A Minibinder Against Arsenate Reductase

The binder covered one exposed helix of arsenate reductase from an unclassified Rhodospirillaceae bacterium, along with the loops and strand edges beside it. This surface mixed hydrophobic side chains with charges of both signs. All structures and outcomes described here were computed from models of the interface, not measured.

Target sequence: MKVTIYHNPRCSKSRQALDIIISRGIEPEIVEYLKTPLSATEIRRLLKQLHVGPREILRAKEAGEFGLADPALSDEALIAGLSRHPQVLERPIVVAGNKAVLGRPPEAVLSIL

Starting binder, 87 residues: SKKIEEVAKKFARIFAYLVENGMMGGNTPSYIAFGEFTLEKAKMSDREFKELLKRVRELLLEKGLSEKEAEEVLEILRKAFEKVKSQ

Folding the sequences together gives this model.
Amino acid sequence: MKVTIYHNPRCSKSRQALDIIISRGIEPEIVEYLKTPLSATEIRRLLKQLHVGPREILRAKEAGEFGLADPALSDEALIAGLSRHPQVLERPIVVAGNKAVLGRPPEAVLSIL
Amino acid sequence: SKKIEEVAKKFARIFAYLVENGMMGGNTPSYIAFGEFTLEKAKMSDREFKELLKRVRELLLEKGLSEKEAEEVLEILRKAFEKVKSQ
């Protein structure tokens, strides 16, 4: 089973989620989304696997700083914003097979391993 | 052997990442557990494990780790192997 973590090594919850994956004997694919921003297509795939809308994966403070907090914005505008401003992405996101979870709390990752 | 090379590359990939990102000091039990799971599947003899450690060290140094950093990884793997053998 392939496991991918959308990871920020400076984020404590992202580091804790990686540790959980490692503790299960799994070598994940590590995607540092701040270095390699996600495309709109990739973001749509993650939203589908998470079963959430794009507002649910925005970091509220950072979203405001980039004009992405406006409630009138369409989903397409938010997805484009997530792609253009990767720092607004809530993290970590972990994908295992066809399932995904937001690792907040990090222990939520266990539900899909 | 092919088994030793595959396992060595797996250890080198993940542990080089963890070291480069300052994670090795944070959660040693998780890293020992990773070693345990991998070594349990590989079913290595003492001789094969010694060969594995030599190859992992070479790969870590090729990836740019210092000798001290590489030795820290090898110590994790030794602890993992001892746990596999004791069970």
């Amino acid at each position: 089973m392939k496991v991918t973590i959308y990871h920020n090594p400076r984020c404590s919850k992202s580091r804790q989620a990686l540790d959980i994956i490692i503790s299960r004997g799994i070598e994940p694919e590590i995607v540092e989304y701040l270095k390699t921003p996600l495309s709109a297509t990739e973001i749509r795939r993650l939203l589908k696997q998470l079963h959430v809308g794009p507002r649910e994966i925005l970091r509220a403070k950072e979203a405001g700083e980039f004009g992405l907090a406006d409630p009138a914005l369409s989903d397409e505008a938010l997805i484009a914003g997530l792609s253009r401003h990767p720092q607004v992405l809530e993290r970590p996101i972990v994908v295992a097979g066809n399932k995904a979870v937001l690792g907040r709390p990090p222990e939520a990752v266990l539900s899909i391993l | 052997s092919k088994k030793i090379e595959e396992v060595a590359k797996k250890f080198a990939r993940i542990f080089a990442y963890l070291v480069e990102n300052g994670m090795m000091g944070g959660n040693t039990p998780s890293y020992i557990a990773f070693g345990e799971f991998t070594l349990e599947k590989a079913k290595m003899s003492d001789r094969e494990f010694k060969e594995l450690l030599k190859r992992v060290r070479e790969l870590l140094l090729e990836k740019g780790l210092s000798e001290k950093e590489a030795e820290e990884v090898l110590e994790i793997l030794r602890k993992a192997f001892e746990k596999v053998k004791s069970q």

From the binder's first helix, K10 and R13 met target E27, I14 lay against target I22, and Y17 reached target H7, I30 and E32. The following loop ran past target R15. From the second helix, Y31 hydrogen-bonded to target D19, while F34 covered target I22 and G25 to E27. Each variant was made by substituting binder residues in the incumbent, the best design so far, and was compared with it.

With S30A and F37K, predicted affinity increased. Alanine kept serine's contact with target S23, lysine replaced phenylalanine against target R24 and G25, and binder L18 gained contact with target I22. Alanine favors helices and lysine suits an exposed edge, so either might have helped. This variant became the incumbent.

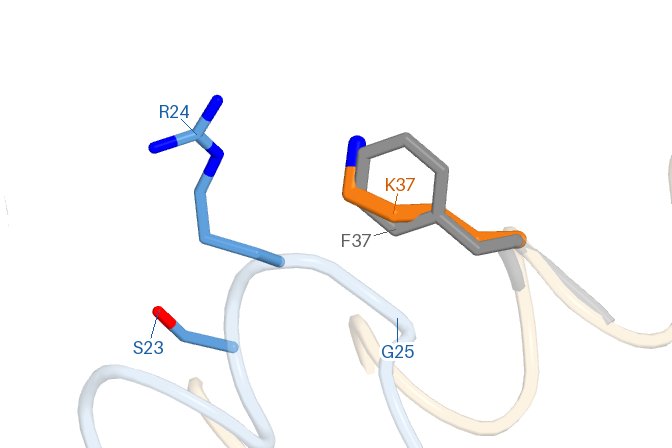
F37K near target S23, R24 and G25, with the old side chain gray, the new one orange and target residues blue. In every panel, a dashed line is a polar contact in that particular model; the text goes by what most predictions agree on, which may be fewer bonds.

G22E with A30K was expected to reduce affinity greatly. Binder G22 had made a backbone hydrogen bond to target R15, whereas glutamate made no lasting contact. The lysine met target D19 instead of S23, and binder N27 and Y31 lost their packing against D19. Loss of a flexible loop glycine and crowding by lysine were both plausible causes.

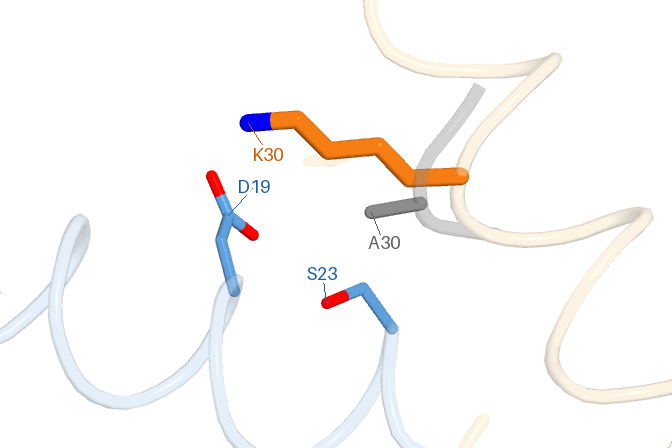
A30K with target D19 and S23.

I14V and Y17N together brought a large decrease in predicted affinity. The complex could no longer be modelled reliably. Valine is shorter than the isoleucine that had touched target I22, and asparagine lacks the ring that had spanned target H7, I30 and E32, so the first helix probably lost much of its support.

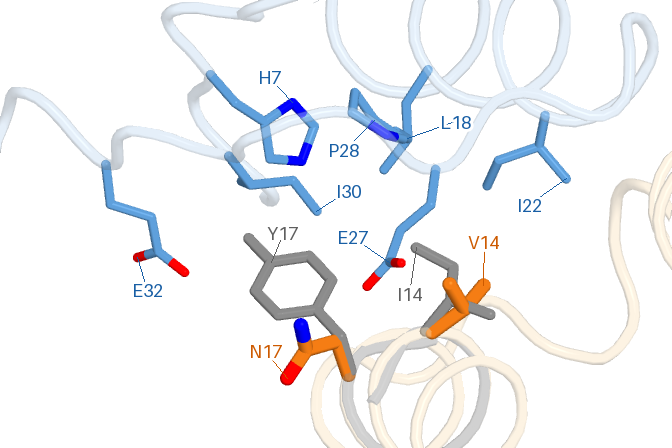
Y17N and I14V laid onto the earlier design's pose, with target H7, I22, I30 and E32 among the residues drawn.

Predicted affinity decreased with K10P and M23F. Proline still touched target E27, though it tends to strain a helix. Phenylalanine kept methionine's contact with target R15 but exchanged target L18 for P9. Binder N21 and G22 lost their backbone hydrogen bonds to R15, suggesting that the rigid ring had disturbed the loop.

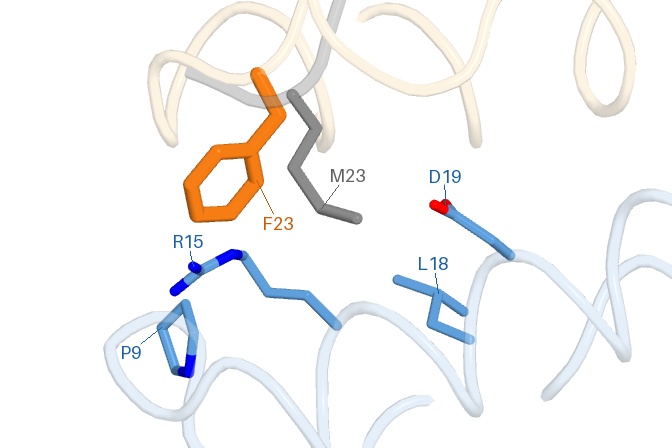
M23F among target P9, R15, L18 and D19.

The pair I14T and L18F was expected to weaken binding substantially. Threonine gave up target I22 and only grazed target E27. Phenylalanine touched both target L18 and I22, but binder Y31 lost its hydrogen bond and packing with target D19. A smaller, polar residue beside a bulkier one may have shifted how the helices sat.

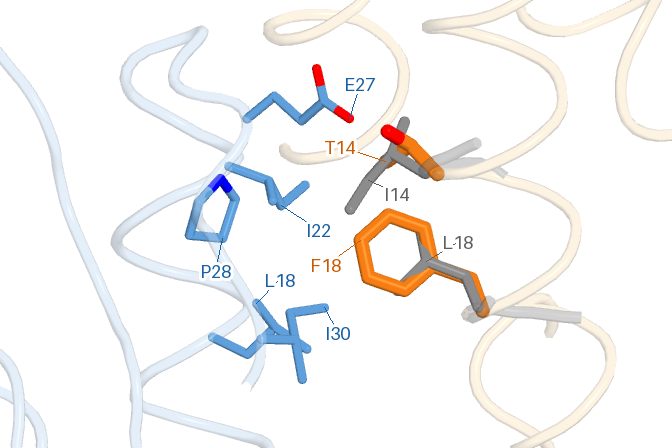
L18F and I14T near target L18, I22, E27, P28 and I30.

M23Y with K37A lowered predicted affinity. Tyrosine retained target R15 and L18 and added a hydrogen bond to target H7. Alanine, however, lost target R24 and scarcely reached G25, and binder Y31 no longer packed against target D19. The added hydrogen bond apparently did not offset these losses.

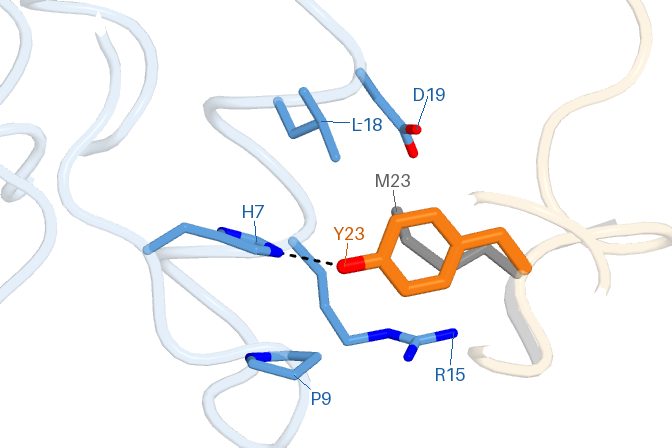
M23Y with target H7, P9, R15, L18 and D19.

I4V and E40K left predicted affinity essentially unchanged. Neither position made lasting contact with the target before or after, which probably explains why even a charge reversal was tolerated. The incumbent was retained.

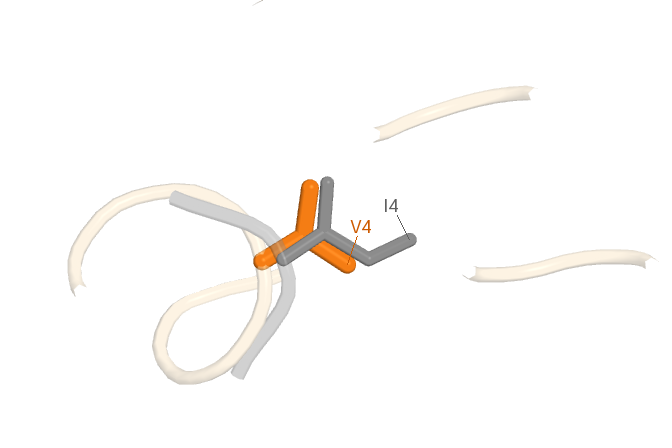
I4V, with no target residue close enough to be drawn.

For Y17L with A33L, predicted affinity fell sharply. No dependable binding arrangement emerged. Leucine at binder position 17 could not supply tyrosine's hydrogen bond to target E32 or its flat ring, while leucine at 33 added bulk where alanine had just brushed target S23. As with Y17N, the second substitution left the cause uncertain.

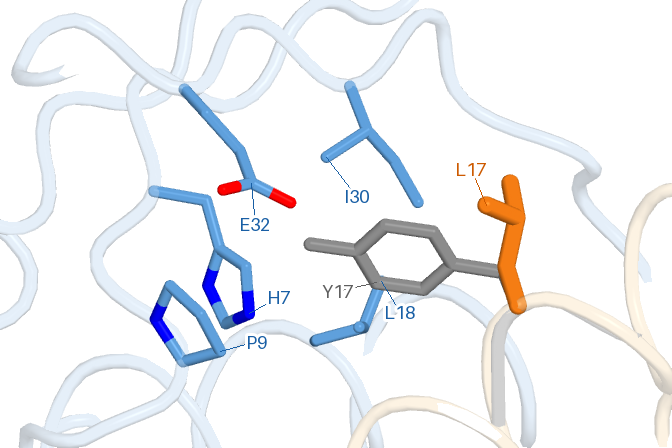
Y17L laid onto the earlier design's pose, near target H7, P9, L18, I30 and E32.

A30R and E72R were expected to reduce affinity markedly. Arginine at binder position 30 kept target S23 and reached target D19, but without a salt bridge, and binder Y31 lost its packing on D19. Position 72 remained off the interface, making crowding at 30 the likelier explanation.

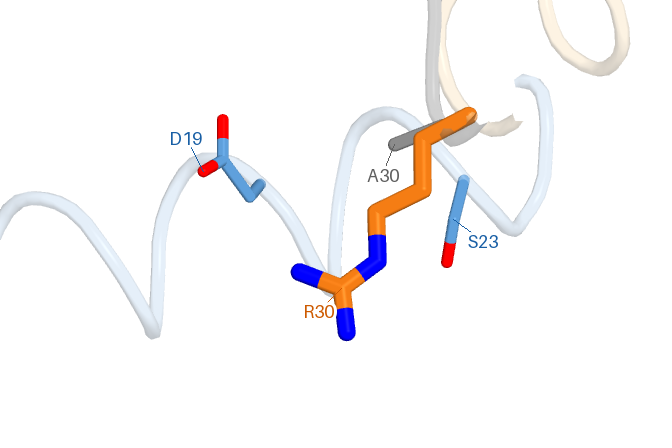
A30R beside target D19 and S23.

A large drop in predicted affinity followed A30L and Y31F. Leucine touched target S23, as alanine had. Phenylalanine stayed on target I22 but, lacking a hydroxyl, lost the hydrogen bond to target D19. Packing against D19 by binder positions 27 and 31 also disappeared, which may have left that carboxylate poorly partnered.

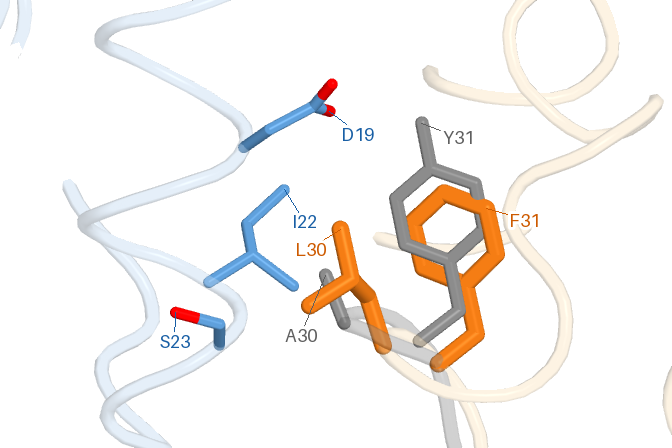
Y31F and A30L with target D19, I22 and S23.

With R13L and Y31W, predicted affinity decreased steeply. Leucine could not form arginine's salt bridge to target E27, and tryptophan held neither target D19 nor I22. Binder I14 switched from I22 to E27, and binder L18 also left I22. The larger ring may have disrupted packing around this hydrophobic center.

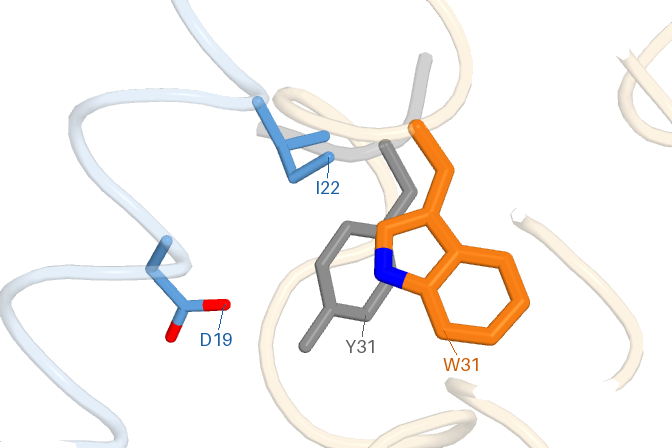
Y31W with target D19 and I22.

K10L combined with F34L was expected to reduce affinity severely. The binder's placement became uncertain. Lysine had offered a positive charge beside target E27, and phenylalanine had spread across target I22, G25, I26 and E27. Leucine offered neither the charge nor the breadth, and either loss could have mattered.

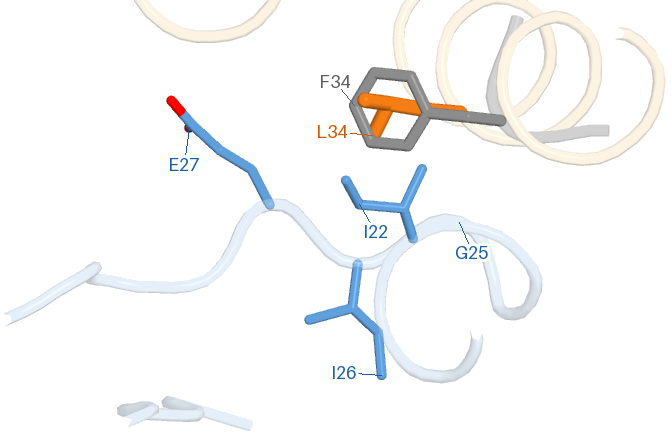
F34L near target I22, G25, I26 and E27.

G26D and E72A were expected to enhance affinity. Binder G26 had made no lasting contact, but aspartate formed a salt bridge with target R15, despite lying near the like charge of target D19. Position 72 again stayed off the interface, so the salt bridge was the more probable source of the gain. Both substitutions joined S30A and F37K in the new incumbent.

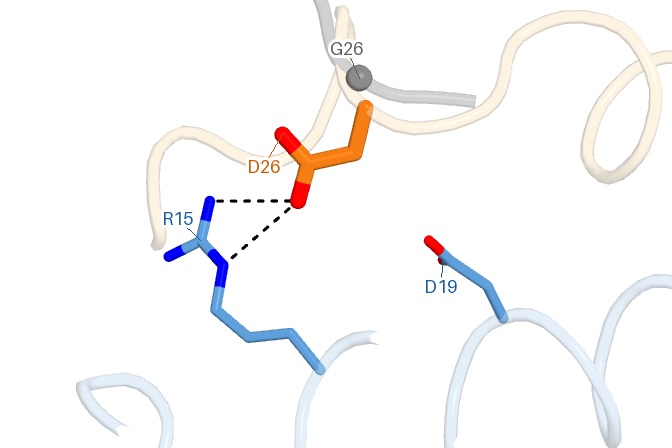
G26D with target R15 and D19.

Predicted affinity decreased considerably with A30M and K37R. Methionine extended beyond target S23 to D19. Arginine kept lysine's contacts and hydrogen-bonded to the S23 backbone, but brought its charge close to target R24. Binder F34 lost target I26 and E27, as though bulk or repulsion had shifted the second helix.

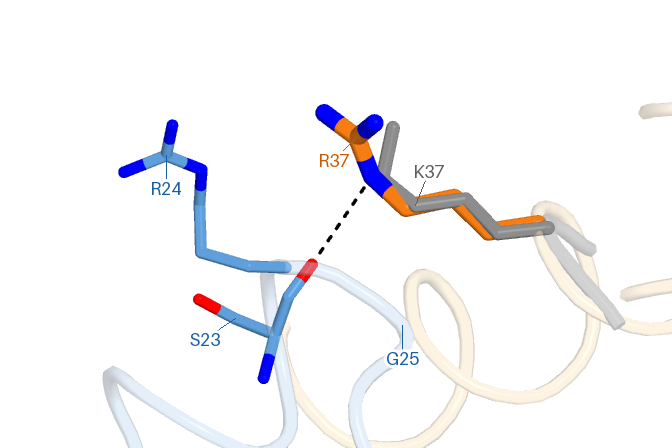
K37R near target S23, R24 and G25.

Y17F with N27R greatly reduced predicted affinity. Phenylalanine still lay against target H7, I30 and E32, but lost target L18 and the hydrogen bond to E32. Arginine turned asparagine's contact with target D19 into a salt bridge, yet approached the positive target R15. Binder N21, G22 and D26 all lost their bonds to R15, possibly through that repulsion.

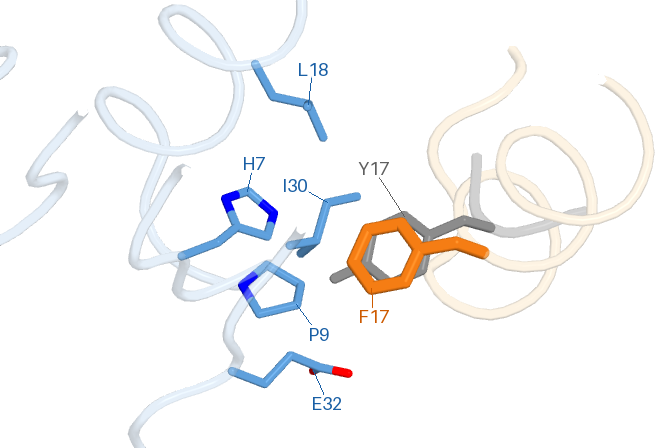
Y17F among target H7, P9, L18, I30 and E32.

A30F and A33E were expected to make binding much weaker. Phenylalanine added contact with target D19 to that with S23, while glutamate, like alanine, only skimmed S23. Binder N27 gained a hydrogen bond to D19, and binder K37 one to the S23 backbone. However, binder G22 and D26 lost their bonds to target R15, which seemed to matter more.

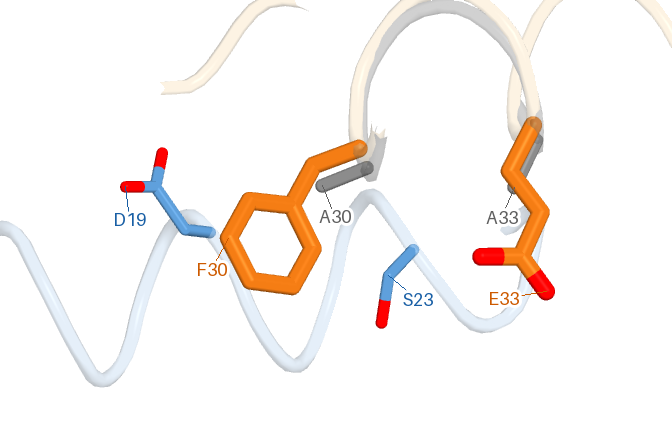
A30F and A33E beside target D19 and S23.

M23F with A30Y produced a large fall in predicted affinity. Phenylalanine kept target R15 but lost target L18, and tyrosine reached target D19 as well as S23. Although binder N27 gained a hydrogen bond to D19, binder L18 left target I22. The backbone bonds from binder N21 and G22 to R15 vanished, as in the earlier M23F variant, again suggesting a displaced loop.

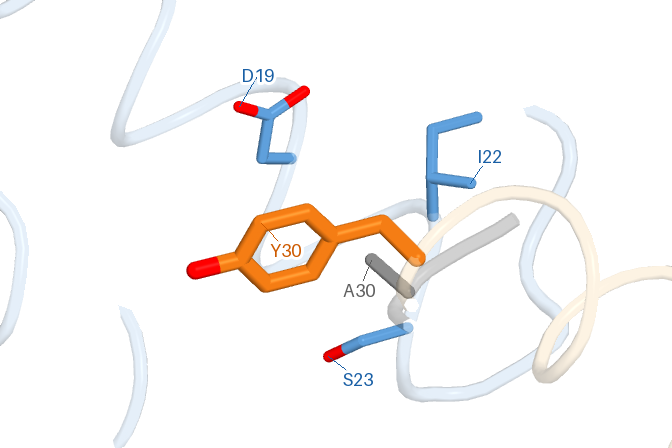
A30Y near target D19, I22 and S23.

The best design overall carried G26D, S30A, F37K and E72A. Its interface was modelled with confidence, and its predicted affinity exceeded that of the starting binder.

Final sequence: SKKIEEVAKKFARIFAYLVENGMMGDNTPAYIAFGEKTLEKAKMSDREFKELLKRVRELLLEKGLSEKEAEAVLEILRKAFEKVKSQ

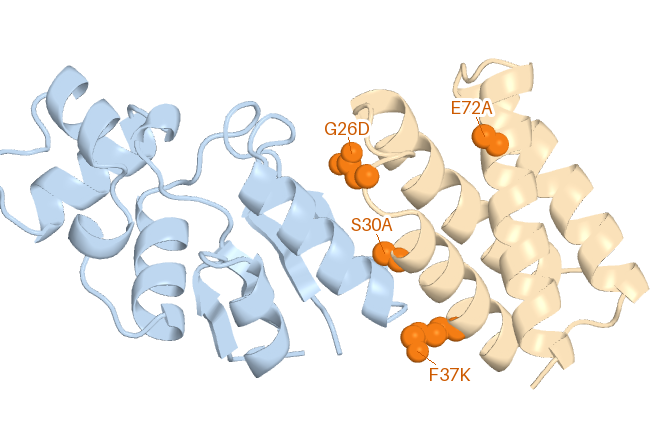
The final complex, with the target pale blue, the binder pale orange and side chains that differ from the start as orange spheres.

Although substitutions always came in pairs, the predictions favored a consistent pattern. Target I22 was best covered by binder I14, L18, Y31 and F34, hydrophobic side chains kept at their original sizes. Tyrosines at binder positions 17 and 31 combined ring packing with hydrogen bonds to target E32 and D19. Target E27 suited the positive binder K10 and R13, and lysine at 37 was acceptable beside target R24. Target R15 was best served by the backbone of binder N21 and G22, a flexible methionine at 23 and an aspartate at 26.

The predictions disfavored aromatic rings at binder position 23, arginine at 27 or 37 near the target's own arginines, and replacement of either tyrosine. Binder position 30 appeared to need a small side chain, since every variant with a residue larger than alanine or serine there had much lower predicted affinity. New contacts generally failed to pay when existing ones around target R15, D19 and I22 were lost.